# Nanobody substitutions against an IS200/IS605 family transposase

The target is an IS200/IS605 family transposase from the Bacteroidota/Chlorobiota group.

Target sequence: MKCHLIFCIKYRRKILYGKFDDDIKTIFQSVADNSDFDIDIMETDKDHVHFLISYPPNLSVTSIVRKLKQESTIFAWKFHSYTLKQYFWKKRTLWSDGYFVCSIGEANPNTVREYIRNQG

Starting nanobody, numbered sequentially rather than by an antibody scheme: QVQLVESGGGVVQTGDSLMLSCTVSGHLFEYLSAGWFRQTPRKQREFVAAIDPSGSTTIYGNSVKGRFTVSRDNAKNMVYLRMNSLKPEDTAVYFCAVQLNLSVLIRGGRKLRYWGQGTQVTVSS

In silico complex, binder last:
């Protein structure tokens, strides 16, 4: 099965660039390597990440999202705590709650833009 | 992103030694576990060796234990596999991999995201 998956940095902080962006992508790939799903495409754009995911029918999208968010938050804070404290001083957070998901070929550009705009 | 390039393969005789190298790009290497796998045309990819980020923990597949040594140089972003007492059964394409969790490498569990062309090792009788 395949889906588009998008989630955003909490408060729409534009931190997905340079060294942090490279490291977050490495972390996501390592998570997928330890999982029953594959990341076919991964693209970042300052404050959000877009995945194309391939996964078996017995694996829920909710579990994929949980794993990607939880593991990336742990390792991002381990490697980049100084940078992240500038943006998230109260709690060790990274991603907004929720996510956007749709089937292959059913992504509506307006729906995707509305999801991204409402994050913040 | 992480890119891995294996090198050092070749044709050797039974009983010879050989050292493989793997260059790992990026600045997370010091936090990643690294490992070696090998594949022949008729078999599934086999776990060979793994090493934790500090170099203090090493694990070997049963078929190579006592003959092969995995090591790393974090300053050079390099992983090494020294292969001693080579046998015809060691003939394979050797791949390196990195992973946040050493246990993933030990289990040989999931497919590697980046495995370049690998490096061929051929051991003649």
């Amino acid at each position: 099965m395949k889906c588009h998956l998008i989630f955003c940095i909490k408060y729409r902080r534009k931190i997905l660039y340079g060294k942090f962006d490279d490291d977050i992508k490495t972390i996501f790939q390592s998570v997928a390597d330890n999982s029953d799903f594959d990341i076919d495409i991964m693209e970042t754009d300052k404050d959000h990440v877009h995945f194309l995911i391939s996964y078996p029918p017995n694996l829920s999208v909710t579990s994929i999202v949980r794993k990607l968010k939880q593991e990336s938050t742990i390792f991002a804070w381990k490697f980049h705590s100084y940078t992240l404290k500038q943006y998230f001083w109260k709690k060790r957070t990274l991603w907004s709650d929720g996510y956007f998901v749709c089937s292959i070929g059913e992504a509506n550009p307006n729906t995707v833009r509305e999801y991204i705009r409402n994050q913040g | 992103q992480v890119q891995l390039v294996e090198s050092g393969g070749g044709v050797v005789q039974t009983g010879d030694s050989l050292m493989l190298s793997c260059t790992v790009s990026g600045h997370l290497f010091e936090y990643l576990s690294a490992g070696w796998f090998r594949q022949t045309p008729r078999k599934q990819r086999e776990f060979v060796a793994a090493i934790d980020p500090s170099g203090s923990t090493t694990i070997y597949g049963n078929s190579v234990k006592g003959r092969f040594t995995v090591s790393r140089d974090n300053a050079k972003n390099m992983v090494y596999l020294r292969m001693n007492s080579l046998k015809p059964e060691d003939t394979a394409v050797y791949f390196c991999a990195v992973q946040l969790n050493l246990s993933v490498l030990i289990r040989g569990g999931r497919k590697l995201r980046y495995w370049g062309q690998g490096t061929q090792v051929t051991v003649s009788s």

All structures and binding outcomes here are computer predictions, not measurements.

## 1. L100->F + N101->S

The template, meaning the best design so far, is initially the starting nanobody. In its CDR3, L100 packs against target I27, S30, F75 and F79 and hydrogen-bonds to S30 through its backbone, while N101 grazes target N34. If L100->F + N101->S is introduced, the prediction is impaired binding. The mutant has no reliable pose, and the loss cannot be assigned to either substitution.

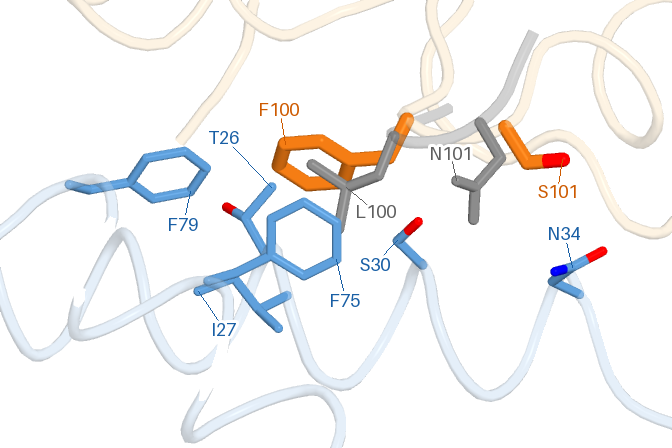
L100->F + N101->S near target I27, S30, N34, F75 and F79, with old side chains gray, new ones orange and target residues blue. In every panel, a dashed line is a polar contact in that particular model; the text counts only contacts that most of the models share.

## 2. L28->F

CDR1 residue L28 rests against D23, T26 and F79 on the target's helices. As a variant of the template, L28->F is predicted to be a weaker binder. No dependable pose emerges, perhaps because a rigid ring cannot fit where the branched leucine does.

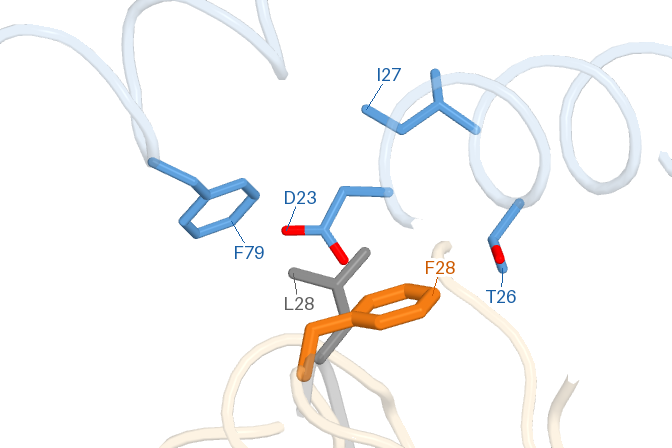
L28->F beside target D23, T26, I27 and F79.

## 3. L28->Y

The same leucine, lying against target D23, T26 and F79, becomes tyrosine. It seems from the modelling that L28->Y binds less strongly than the template. The pose is again uncertain. A hydroxyl could in principle bond to D23, but the results for both rings suggest that this site prefers a smaller, aliphatic side chain.

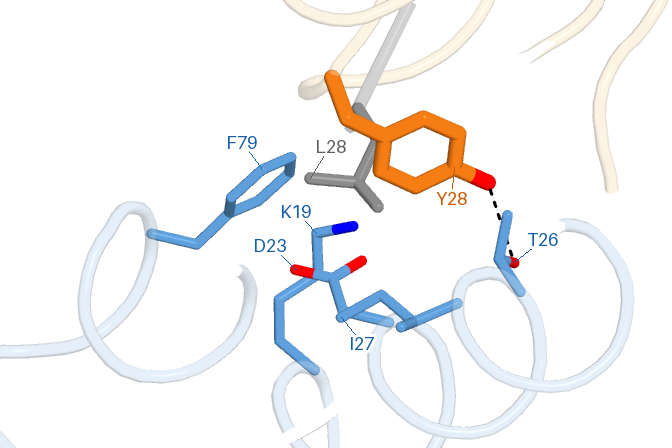
L28->Y beside target K19, D23, T26 and F79.

## 4. Y31->W

Y31, also in CDR1, leans on target F79. With Y31->W on the binder, predicted binding goes down relative to the template. The mutant cannot be placed with confidence. The broader indole may be hard to accommodate beside F79, although no contacts are available to confirm this.

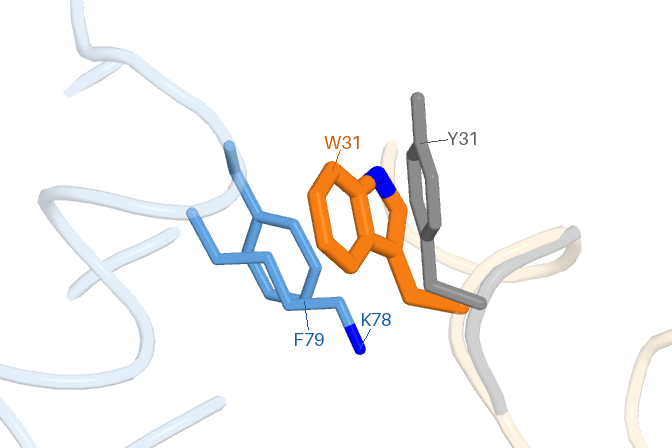
Y31->W, laid onto the earlier design's pose, with target K78 and F79.

## 5. R110->D + K111->N

In CDR3, R110 has no persistent target contact, whereas K111 forms a salt bridge with D38 on a target strand. The binder receives R110->D + K111->N, and the computed outcome is a decline in binding. No trustworthy pose results. Exchanging two positive charges for one negative charge plausibly disfavors the acidic stretch around target D33, D36 and D38, but the two effects are not separated.

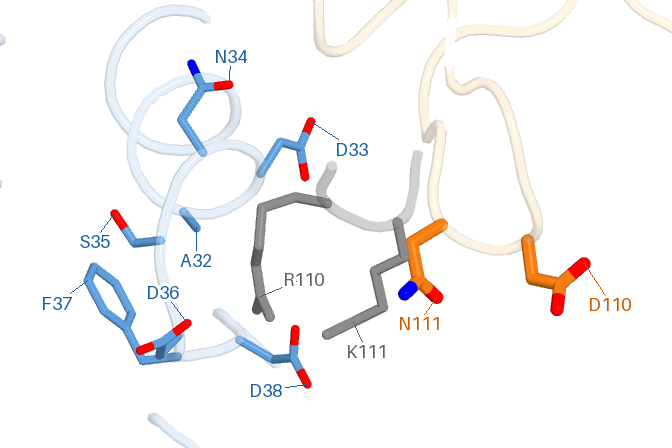
R110->D + K111->N with the target segment from A32 to D38.

## 6. N101->F

CDR3 residue N101 only brushes target N34. For mutant N101->F, predicted affinity is far higher than the template's.

F101 packs against target S30, V31, N34 and F75, so the ring probably fills a partly hydrophobic space that asparagine leaves open. Elsewhere, binder Y31 reaches target K78, and binder S103 and R107 hydrogen-bond to target N34 and the D33 backbone, respectively. Binder L28, Q99 and L100 lose their respective packing on T26, S30 and F79. This mutant becomes the template.

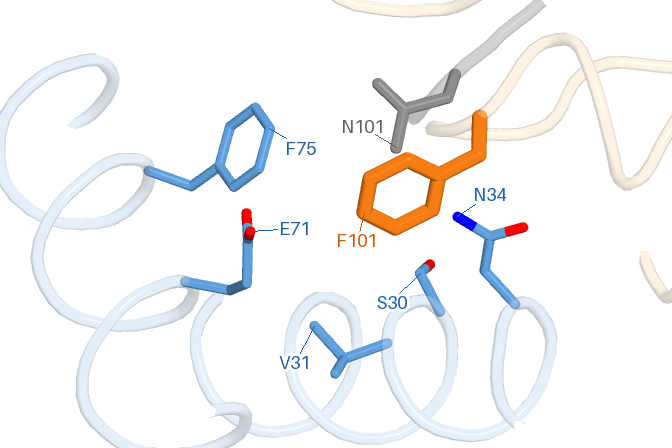
N101->F among target S30, V31, N34, E71 and F75.

## 7. F101->P + V104->T

Binder F101 contacts target S30, V31, N34 and F75, and V104 lies against target D33 and N34. If F101->P + V104->T is introduced, binding is expected to be severely impaired. The pose becomes unreliable. Proline removes the aromatic surface and constrains the loop backbone, a likely cause, though the polar threonine may also contribute.

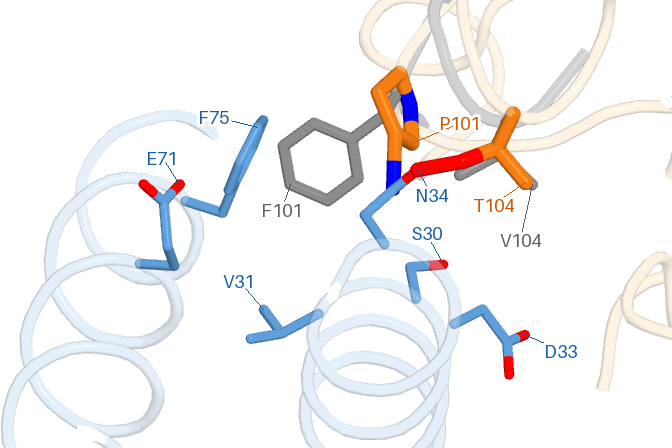
F101->P + V104->T near target S30, V31, D33, N34 and F75.

## 8. L100->V + K111->Y

Binder L100 now touches target S30 and F75, while K111 packs on target D33 and pairs with D38. As a variant of the template, L100->V + K111->Y is a much weaker binder in the prediction.

V100 retains both contacts and Y111 still meets D33, but the salt bridge is gone. Binder H27 also loses its packing on target K19 and its hydrogen bond to D23, while binder Q99 gains a bond to S30. The missing charge pair is a reasonable explanation, although the shorter valine could share responsibility.

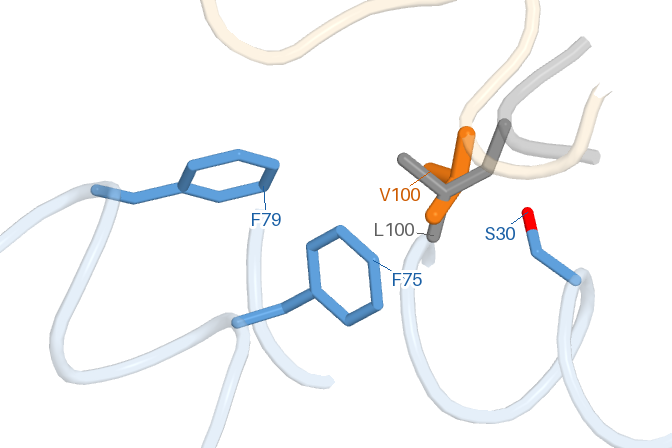
L100->V with target S30, F75 and F79.

## 9. Q99->N

CDR3 residue Q99 makes only marginal contact with target S30 and D33. The Q99->N mutant appears, in the modelling, to bind more strongly than the template.

N99 packs on S30 and hydrogen-bonds to D33, suggesting that the shorter amide sits better against this helix. Binder L100 recovers its backbone bond to S30 and its contact with F79, and binder L28 again meets T26. Binder Y31, F101 and S103 give up their respective contacts with target K78, V31 and N34. The substitution is carried forward.

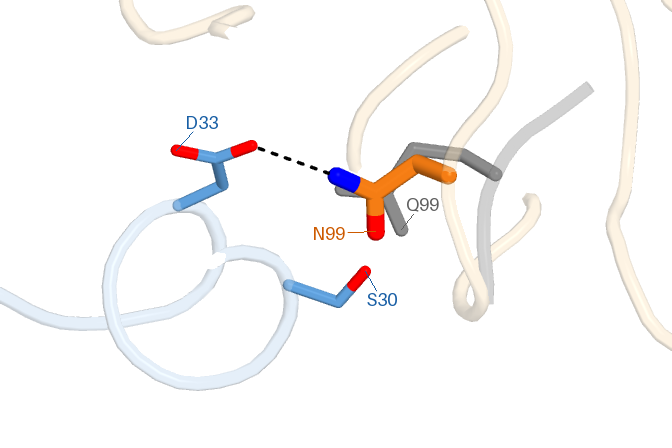
Q99->N facing target S30 and D33.

## 10. Y31->R + S103->A

Binder Y31 lies on target F79, and S103 in CDR3 scarcely reaches target N34. With Y31->R + S103->A on the binder, computed binding goes up.

R31 keeps the F79 contact, and A103 has no lasting target partner. Binder L32 gains packing on target T26, and F101 regains target V31. Arginine can lie favorably against an aromatic ring, while alanine may alter the loop's shape, but neither can be credited alone. Both enter the template.

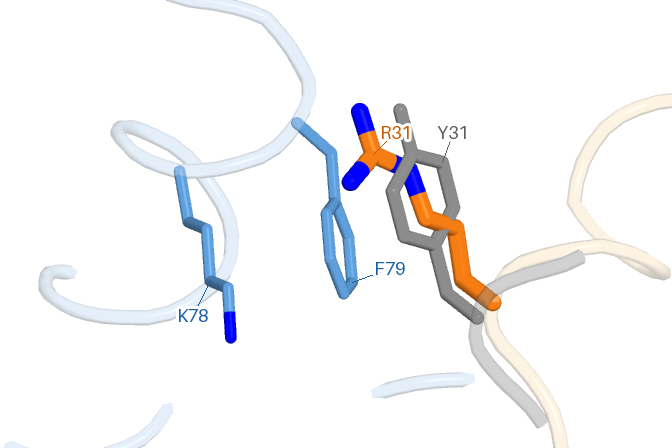
Y31->R near target K78 and F79.

## 11. R31->L

Binder R31 rests on target F79. The substitution R31->L is made, and the predicted outcome is a steep decline in binding.

Leucine still touches F79, but binder L32 and N99 lose their packing on target T26 and S30, and the backbone of binder R113 loses its bond to D33. Hydrophobic contact alone thus seems insufficient. Considering tyrosine and tryptophan as well, the site may prefer a long, fairly slender side chain with a polar tip.

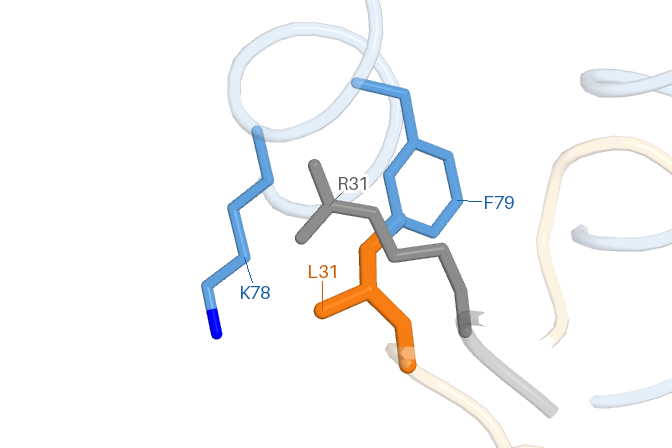
R31->L near target K78 and F79.

## 12. L102->F + L105->I

Neither of these CDR3 leucines contacts the target consistently. For mutant L102->F + L105->I, predicted affinity is similar to the template's. The new side chains also stay clear of the target, which probably explains the tolerance, and the loss of packing between binder L32 and target T26 has no evident cost. The template is retained.

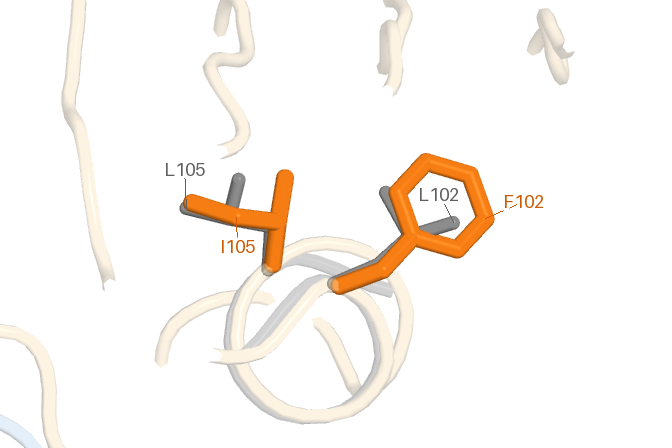
L102->F + L105->I, with no target residue close enough to draw.

## 13. I106->T

CDR3 residue I106 has no stable partner on the target. If I106->T is introduced, essentially no change in binding is predicted. Threonine makes no steady contact either, so polarity here seems to matter little. The substitution is not kept.

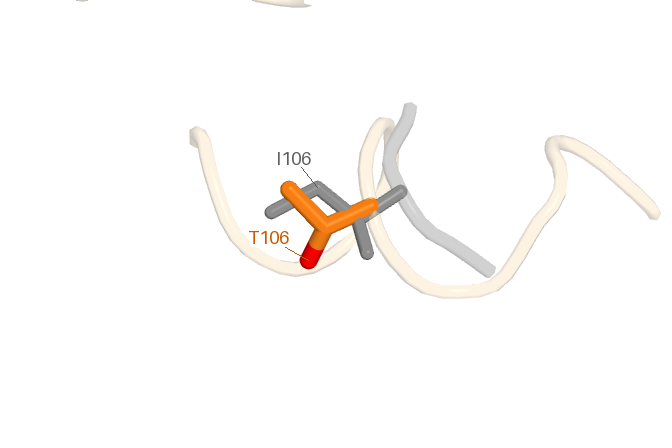
I106->T, with no target residue within drawing range.

## 14. L100->F

Binder L100 sits against target S30, F75 and F79, with a backbone hydrogen bond to S30. As a variant of the template, L100->F is expected to be a far weaker binder.

F100 keeps S30, F79 and the hydrogen bond, but trades F75 for target T26 and I27. Binder L32 loses its own contact with T26. The ring appears to fit this space poorly despite reaching new neighbors. This agrees with the declines of mutants 1 and 8, although both carry a second substitution.

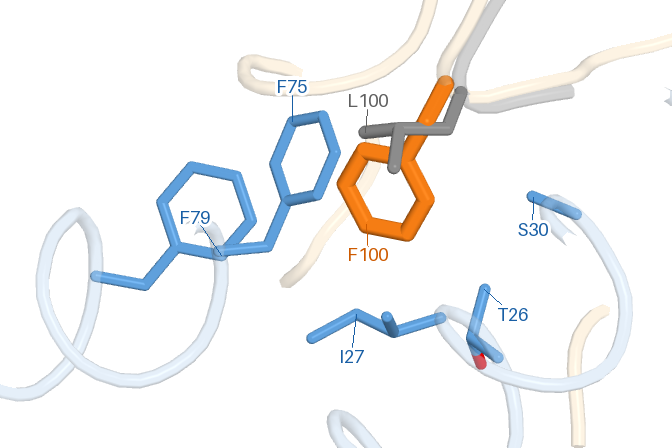
L100->F among target T26, I27, S30, F75 and F79.

## 15. R113->K

CDR3 residue R113 packs against target Q29 and bonds to target D33 through its backbone. The modelled R113->K mutant seems to bind about as strongly as the template. Lysine preserves both interactions, presumably because neither needs the guanidinium group. The template keeps arginine.

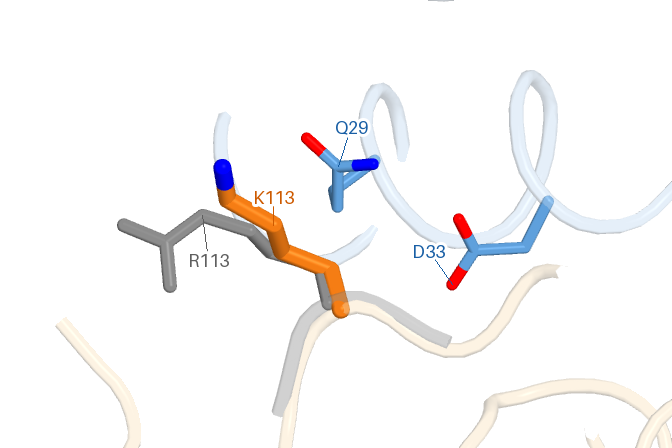
R113->K with target Q29 and D33.

## 16. L112->I

CDR3 residue L112 just skims target D33. With L112->I on the binder, predicted binding stays level. Isoleucine makes the same faint contact, so the position of the branch probably matters little. The template is unchanged.

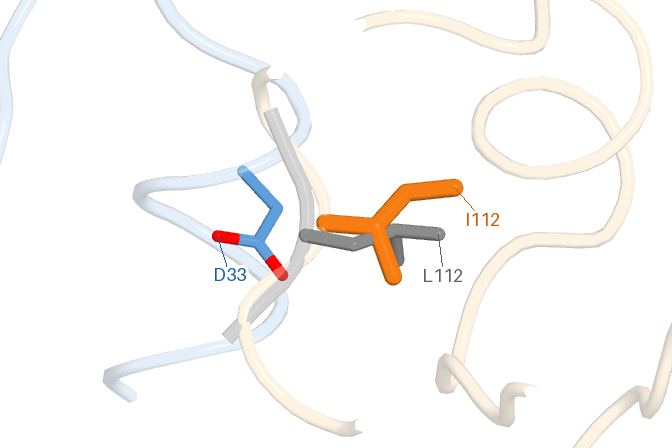
L112->I near target D33.

## 17. Y114->G

Y114, at the end of CDR3, covers target T26 and Q29. The binder receives Y114->G, and the computed outcome is no appreciable change in binding.

Glycine has no steady target contact. Binder F101 also loses target V31, and the R113 backbone loses its bond to target D33. The contacts do not explain why these losses are tolerated. The substitution is not adopted.

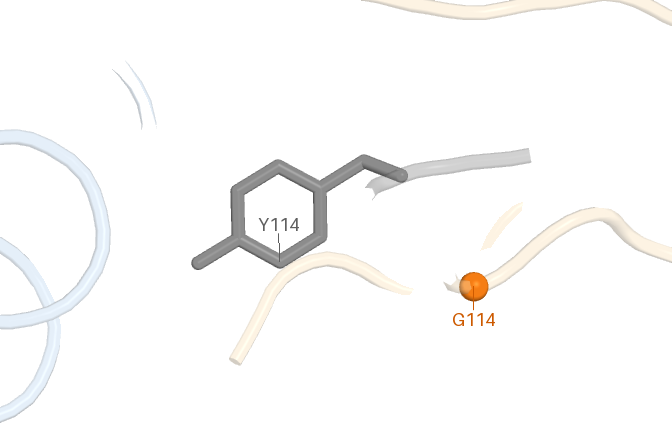
Y114->G, with the old binder laid onto the new pose and no target residue close enough to draw.

## Final design and target preferences

The best design is mutant 10, which carries Y31->R + Q99->N + N101->F + S103->A. Its interface is modelled with confidence, and its predicted binding is far better than that of the starting nanobody.

Final sequence: QVQLVESGGGVVQTGDSLMLSCTVSGHLFERLSAGWFRQTPRKQREFVAAIDPSGSTTIYGNSVKGRFTVSRDNAKNMVYLRMNSLKPEDTAVYFCAVNLFLAVLIRGGRKLRYWGQGTQVTVSS

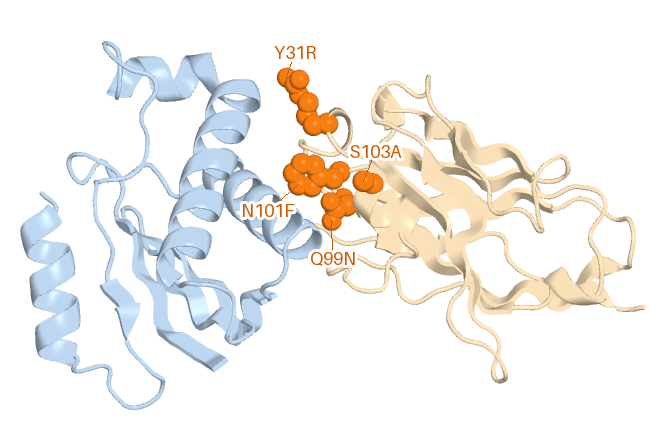
The whole final complex, with the target pale blue, the binder pale orange and side chains that differ from the start as orange spheres.

The predictions favor a binder that covers the target's helical surface from D23 to N34, together with F75 and F79. In CDR3, they favor phenylalanine at 101 against target S30, V31, N34 and F75, leucine at 100 against S30, F75 and F79, and a short amide at 99 bonding to D33. In CDR1, they favor leucine at 28 and arginine at 31, both touching target F79. Lysine at binder position 111 appears worth keeping for its salt bridge to target D38 and its bonds to the backbone of A32, S35 and F37, although it is only ever replaced alongside another residue.

The predictions disfavor aromatic rings at binder positions 28 and 100, tryptophan or leucine at 31 and, less certainly, proline at 101 or loss of positive charge at 110 and 111. Positions 102, 105, 106, 112, 113 and 114 tolerate the substitutions tried, without predicted gain.